# Tuning a nanobody against a bacterial UPF0033 domain

The target is a bacterial UPF0033 domain-containing protein, possibly just one domain of it. The binder is a 113-residue nanobody.

Target sequence: MVWNSDSHYSNTSSGNNATGHDLECDLRGLRCPMNWVRAKVWLETLPAGSVVRLRLDDARGARELPRAAEAEGYAVLDVVHDAKANEWQILLEK

Starting nanobody: DVQLQASGGGSVQAGGSLRLSCVASQNLLRFNVIGWYRQVPGSQRERVALIFDDIIVYAGSVEGRFTISRDNAKNSIYLQMNNLKPEDSAVYYCRAENRNIYWGQGTQVTVSS

Computed backbone of the complex, before any changes:
């Protein structure tokens, strides 16, 4: 998938698509611990060192998943709350 | 094949500024993550700054002093480095990622006190 940085087009699909792009995993609709379990299965498909984004709509998951990831050796780069989209975005490095 | 060519390094006095450039051989729109890492001999490469779609992340040690940017028309990634410190001395590497990870060759930055 080719990332499109054109501001008019790159923003149009973020709210309508369960899977955004190859480095993003949509975990909305899942609760702890299944959101982290699903994320780990997906992360195994990517090279070591990959930087990825997880999307959650579970507030408890947004608090607990970063800790679980760090405990398993992933680096948590950022946790962003998008209140308009009612979701959290967690950036990780594998 | 993807090639990244970094340039703009050099020697400066502490407090000075440098601007690093990285030209990609392919359209930057093919990548979801672009950024800069740096490495001091004997250490692992460390993240300096990343752009993930619309999200920018900086290492705490450079936040407020460094600014990452991109120019898609020129297939170029930039790192503006202000208020440089001796501890910023390193080889700086640009990096681009989609399902694969691509590294530039590196450009040396040396900051003397």

The site centers on the target's strand from Gly49 to Arg53. Nearby strands contribute Leu77, Asp78, Val80, Leu91 and Glu93, while the loop from Thr19 to Leu23 and the end of a helix at Thr45 border it. The nanobody meets this surface with its three CDR loops and some framework residues.

Each variant is built on the baseline, the best design so far, and compared with it. Numbering is sequential along each chain, with no antibody scheme applied. All structures and binding effects here are model predictions, not experimental findings.

## 1. Leu50 to Ala

Introducing Leu50 to Ala into CDR2 lowers the predicted affinity. Leucine rests against the target's Val51, whereas alanine makes no lasting contact. The binder's Arg99 gains a hydrogen bond to the backbone of target Thr45, but that apparently cannot make up for uncovering a hydrophobic spot. Leu50 stays.

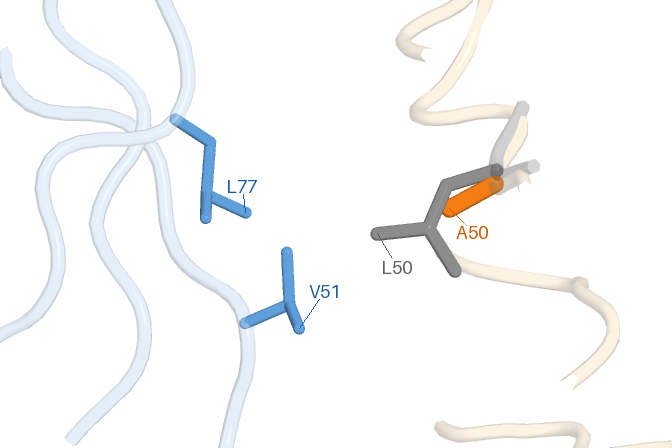
Leu50 to Ala near target Val51 and Leu77, with the old side chain in gray, the new one in orange and target residues in blue. The close-ups each come from a single predicted structure, whose polar contacts are dashed; some don't hold up in repeat predictions, and the text doesn't count them.

## 2. Leu29 to Tyr

With Leu29 changed to Tyr, the binder is expected to grip about as tightly as the baseline. Neither residue at this CDR1 position settles against the target, so the aromatic ring seems to have nothing to work with. The baseline is unchanged.

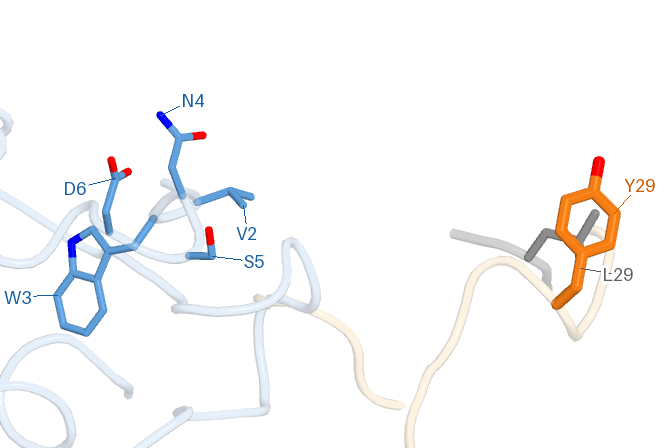
Leu29 to Tyr, shown with target residues Val2 through Asp6.

## 3. Phe52 to Ala and Arg99 to Ser

Relative to the baseline, Phe52 to Ala together with Arg99 to Ser makes a far poorer predicted binder. In CDR2, Phe52 spans the target's His21, Leu23, Val51, Val52, Arg53 and Leu91, of which alanine reaches only Leu91. In CDR3, Arg99 forms a salt bridge with target Asp22, while serine has no stable partner.

The binder's Glu97 also loses its hydrogen bond to target Ser50, and its Ile55 moves from target Leu91 to Asp78. Either mutation could account for much of the drop, and both are discarded.

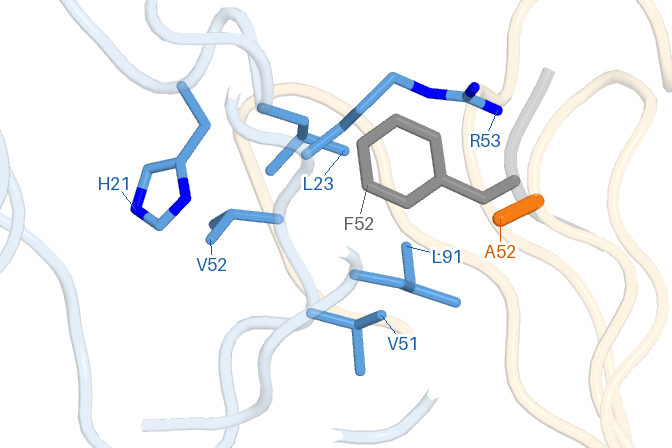
Phe52 to Ala, with target His21, Leu23, Val51, Val52, Arg53 and Leu91.

## 4. Phe52 to Ile

Phe52 to Ile makes little difference to predicted binding. Isoleucine covers less ground than the ring but still touches the target's Val51 and Leu91, and the binder's Ile55 picks up target Val80. A smaller hydrophobic side chain can apparently do the job in this design. With nothing gained, Phe52 remains.

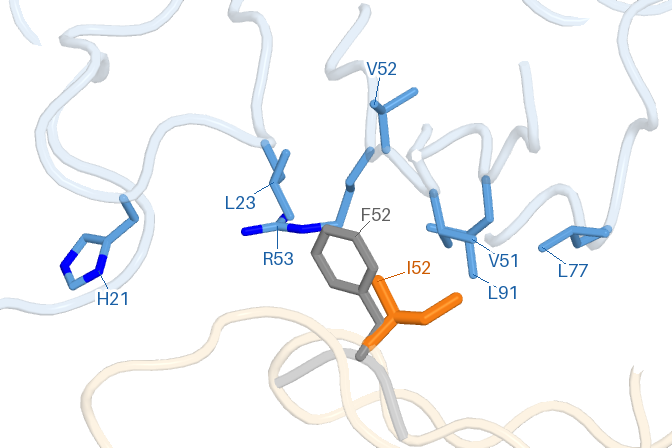
Phe52 to Ile, with target residues including Leu23, Val51, Arg53 and Leu91.

## 5. Glu97 to Lys

What Glu97 to Lys does is sharply reduce predicted binding. This CDR3 glutamate lies against the target's Leu23 and Ser50, hydrogen bonding to Ser50 and to the backbone of Val51. Lysine is longer, oppositely charged and unable to accept hydrogen bonds, any of which could matter. The variant has no reliable placement on the target, so its contacts cannot be read. It is dropped.

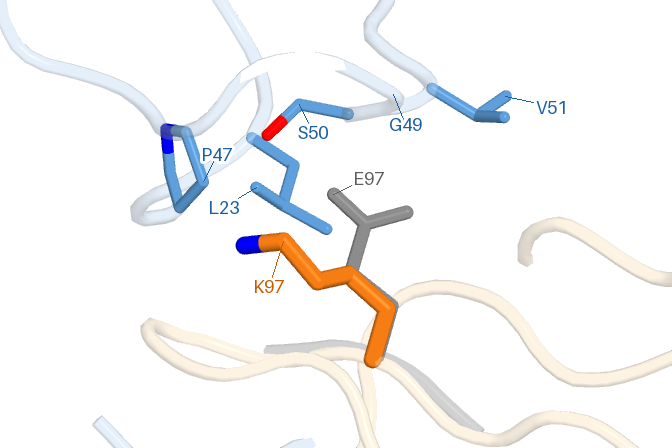
Glu97 to Lys, with the variant overlaid on the earlier pose near target Leu23, Ser50 and Val51.

## 6. Phe52 to Asn

Putting Asn in place of Phe52 decreases the computed affinity. Of the ring's target partners, only Leu91 remains, and the binder shifts position. Asparagine is close to isoleucine in size but polar, which suggests that this patch needs a hydrophobic cover. Phe52 stays.

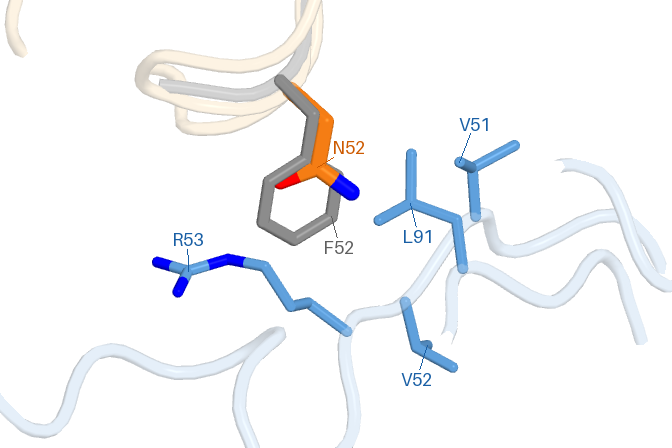
Phe52 to Asn, with the old binder overlaid on the new pose near target Val51, Val52, Arg53 and Leu91.

## 7. Phe31 to Leu and Val57 to Ile

Once Phe31 becomes Leu and Val57 becomes Ile, the modelled grip is about the same as the baseline's. Position 31 in CDR1 has no consistent target contact either way. In CDR2, Val57 only grazes the target's Leu77, Asp78 and Leu91, while the larger isoleucine sits against both leucines. The binder's Arg99 also hydrogen bonds to the backbone of target Thr45. These additions bring no clear benefit, and neither mutation is kept.

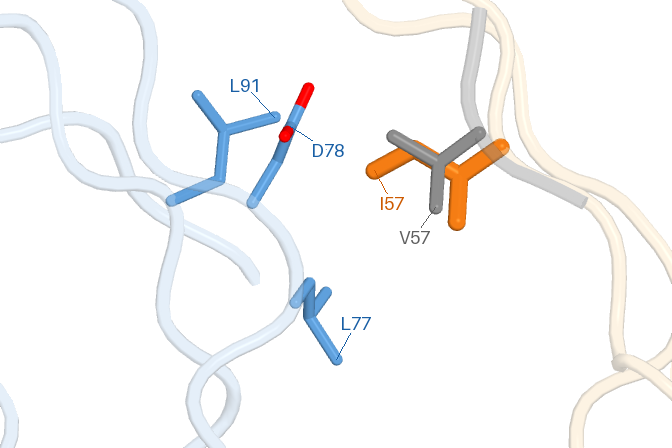
Val57 to Ile beside target Leu77, Asp78 and Leu91.

## 8. Leu29 to Arg

Compared with the baseline, Leu29 to Arg gives an equivalent predicted binder. Like leucine and tyrosine, arginine finds no regular partner on the target. Such tolerance of different chemistry fits a position outside the interface. Leu29 remains.

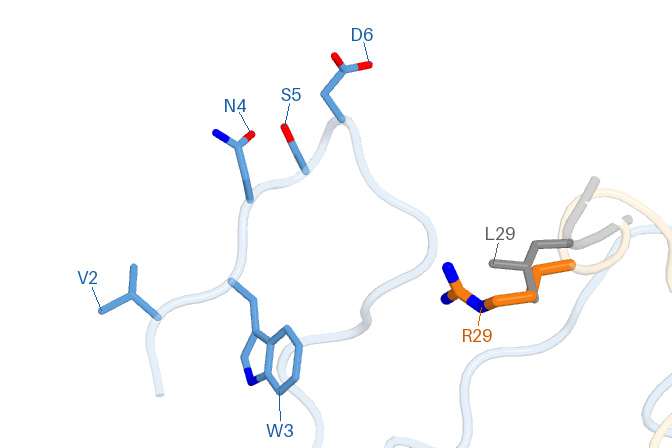
Leu29 to Arg, shown with target residues Val2 through Asp6.

## 9. Glu97 to Gln

Glu97 to Gln makes predicted binding stronger. Glutamine keeps the contacts with the target's Leu23 and Ser50 and the hydrogen bond to the Val51 backbone, although the hydrogen bond to Ser50 disappears.

The contacts alone do not explain the gain. One plausible reason is that pulling a charged group out of water is costly when no opposite charge awaits it. Glutamine offers nearly the same shape without that cost, an idea that also fits the lysine result. This variant becomes the baseline.

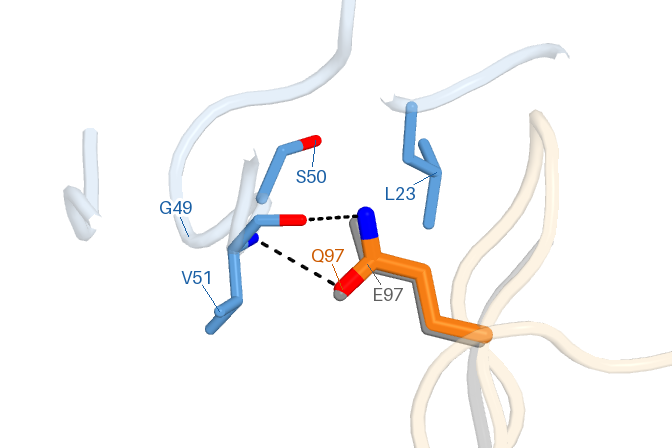
Glu97 to Gln among target Leu23, Gly49, Ser50 and Val51.

## 10. Phe52 to Leu

Phe52 to Leu essentially leaves predicted binding as it was. Leucine gives up the target's His21 and Leu23 but holds Val51, Val52, Arg53 and Leu91, and the binder's Gln97 gains a hydrogen bond to target Ser50. As with isoleucine, covering Val51 and Leu91 seems to be enough here. The baseline keeps Phe52.

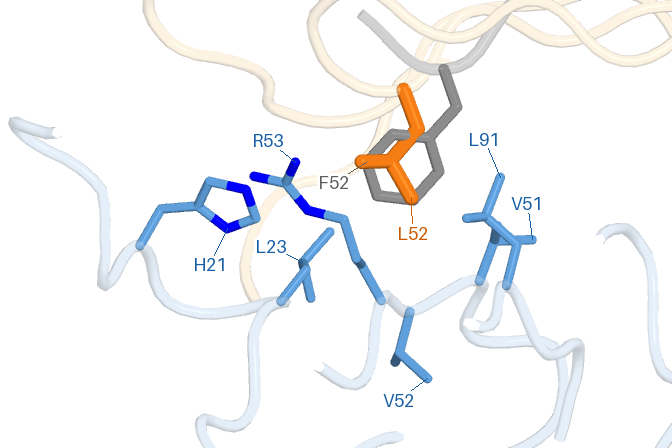
Phe52 to Leu, with target His21, Leu23, Val51, Val52, Arg53 and Leu91.

## 11. Arg30 to Ala and Ile55 to Arg

Introducing Arg30 to Ala and Ile55 to Arg increases the predicted affinity. Position 30 in CDR1 does not engage the target before or after. In CDR2, Ile55 touches the target's Leu91, whereas arginine reaches along Val80, forms a salt bridge with Asp78 and hydrogen bonds to Gln89.

A long, charged side chain plausibly suits this polar rim, but the mutations arrive together, so neither can be given the credit alone. Both join Gln97 in the baseline.

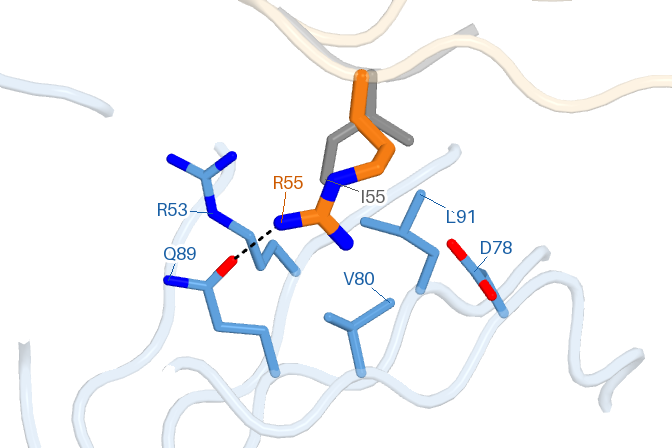
Ile55 to Arg, with target Arg53, Asp78, Val80, Gln89 and Leu91.

## 12. Arg95 to Asn

After Arg95 changes to Asn, the binder is expected to hold on about as tightly as the baseline. Arginine hydrogen bonds to the backbone of the target's Gly49, and the shorter asparagine does not stay in contact. The binder's Gln97 takes over that bond while ceasing to lie against target Leu23, Ser50 and Val51, and its Ile101 adds a contact with target Pro47. CDR3 seems able to rearrange with little net cost. Arg95 stays.

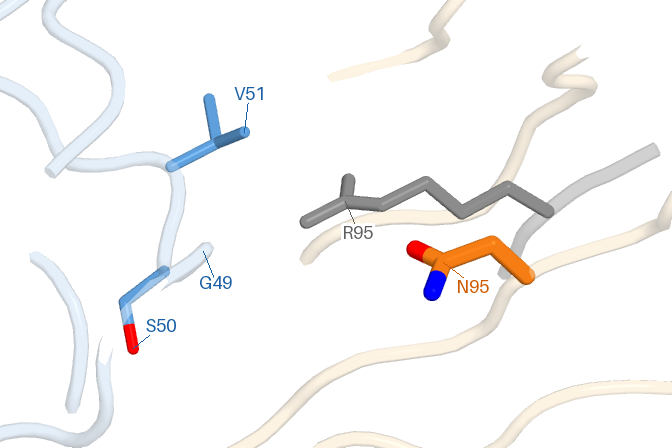
Arg95 to Asn near target Gly49, Ser50 and Val51.

## 13. Leu50 to Arg and Phe52 to Tyr

Against the baseline, Leu50 to Arg combined with Phe52 to Tyr yields a much poorer predicted binder. Both original residues cover the target's Val51, and the mutations bring a charge and a hydroxyl to that hydrophobic surface. Polarity or crowding could be the problem, but the variant has no trustworthy bound arrangement to inspect, and the two effects cannot be separated. Neither mutation is carried forward.

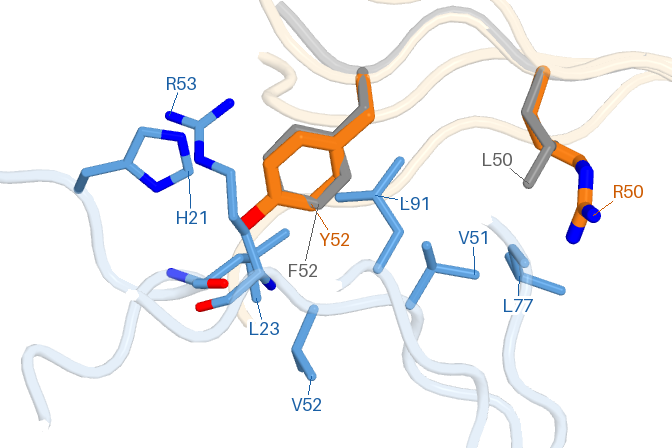
Leu50 to Arg and Phe52 to Tyr, with the variant overlaid on the earlier pose near target Leu23, Val51, Arg53 and Leu91.

## 14. Val33 to Gln

Val33 to Gln weakens predicted binding. This CDR1 valine touches the target's Val51. Glutamine does too, and also reaches Leu23 and hydrogen bonds to the Val51 backbone.

However, the binder's Gln97 loses its hold on Val51, including its own bond to that backbone, and framework Tyr37 loses its hydrogen bond to target Glu93. New contacts from binder Gln97 to target Ser50 and from binder Ile101 to target Pro47 do not appear to compensate. The new glutamine probably competes with a neighbor that is already well placed. Val33 is retained.

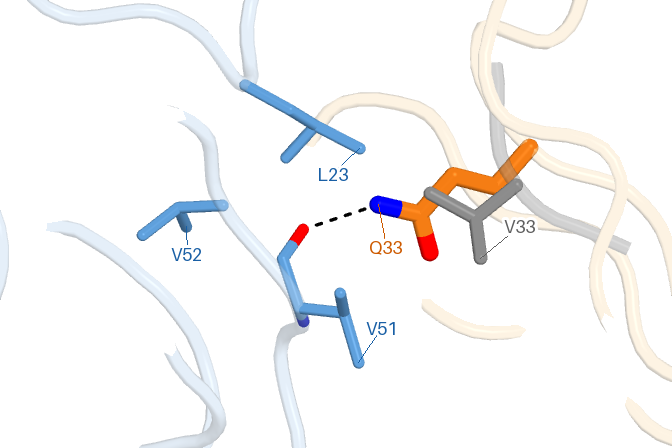
Val33 to Gln beside target Leu23, Val51 and Val52.

## 15. Asn32 to Pro

The effect of Asn32 to Pro is to boost predicted binding. Asparagine lies against the target's His21 and Leu23, while proline contacts Thr19 and Leu23. Its nonpolar ring may suit the leucine better, and its restricted backbone may steady CDR1. The gain comes even though the binder's Arg55 loses its hydrogen bond to target Gln89. Pro32 enters the baseline.

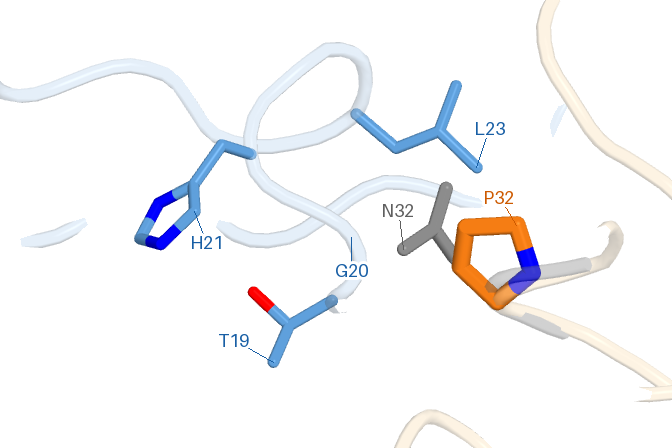
Asn32 to Pro, with target Thr19, Gly20, His21 and Leu23.

## 16. Phe52 to Leu

Introducing Phe52 to Leu into the current baseline decreases the predicted affinity. Here phenylalanine covers the target's Leu23, Val51, Val52, Arg53 and Leu91, and leucine keeps only the last two. Added contacts from binder Val33 to target Leu23 and from binder Arg55 to target Leu91 seem insufficient to offset this.

The same mutation is neutral in variant 10, before positions 30, 32 and 55 change, and there leucine still reaches target Val51. Losing that contact may be the difference, as it may be for asparagine. A substitution's effect can depend on its neighbors, and Phe52 stays.

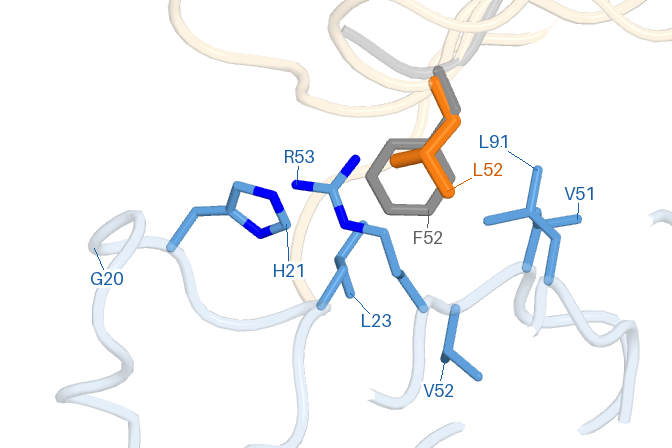
Phe52 to Leu, with target residues including Leu23, Val51, Val52, Arg53 and Leu91.

## 17. Arg55 to Glu

With Arg55 switched to Glu, the predicted grip is about as tight as the baseline's. Arginine pairs with the target's Asp78. Glutamate sits near that like charge, but forms a salt bridge with target Arg53 and touches Leu91. The backbone of binder Phe52 also gains a hydrogen bond to target Arg53. This rim apparently offers a partner for either charge, so the Asp78 bridge is replaceable. The baseline keeps Arg55.

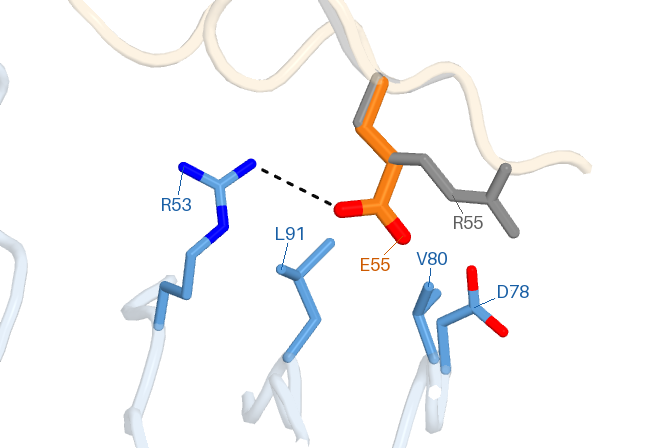
Arg55 to Glu among target Arg53, Asp78, Val80 and Leu91.

## The resulting design

The best design is variant 15, carrying Arg30 to Ala, Asn32 to Pro, Ile55 to Arg and Glu97 to Gln. It is predicted to bind far better than the starting nanobody, and its interface is modelled with confidence.

Final nanobody: DVQLQASGGGSVQAGGSLRLSCVASQNLLAFPVIGWYRQVPGSQRERVALIFDDRIVYAGSVEGRFTISRDNAKNSIYLQMNNLKPEDSAVYYCRAQNRNIYWGQGTQVTVSS

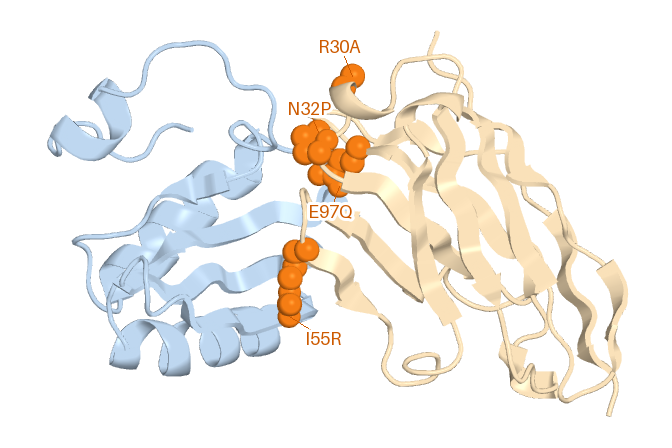
The whole final complex, with the target in pale blue, the binder in pale orange and side chains that differ from the start as orange spheres.

## What this target wants

The predictions favor a hydrophobic cover over the target's Val51, supplied by the binder's Val33, Leu50 and Phe52. Phenylalanine is the most dependable choice at 52, where it also reaches target Leu23 and Leu91. Smaller hydrophobic residues match it only in some backgrounds. Alongside this core, the predictions favor Pro32 against the target's Leu23 loop and a neutral Gln97 bonded to the target's Val51 backbone.

The rim looks more forgiving. Binder position 55 accepts either Arg or Glu, Arg95 can give way to Asn, and the changes tried at position 29 make little difference. The final model also pairs binder Asp53 with target Arg53, and binder Tyr37 and Arg47 with target Glu93, though these positions are never varied. Binder Arg99 lies against target Asp22 and Leu46 and bonds to the Thr45 backbone, but is never changed alone.

The predictions argue against shrinking binder Leu50, putting small or polar residues over the hydrophobic core, placing a charge at 97 (especially lysine), or adding a side chain at 33 that competes with Gln97 for the target's backbone.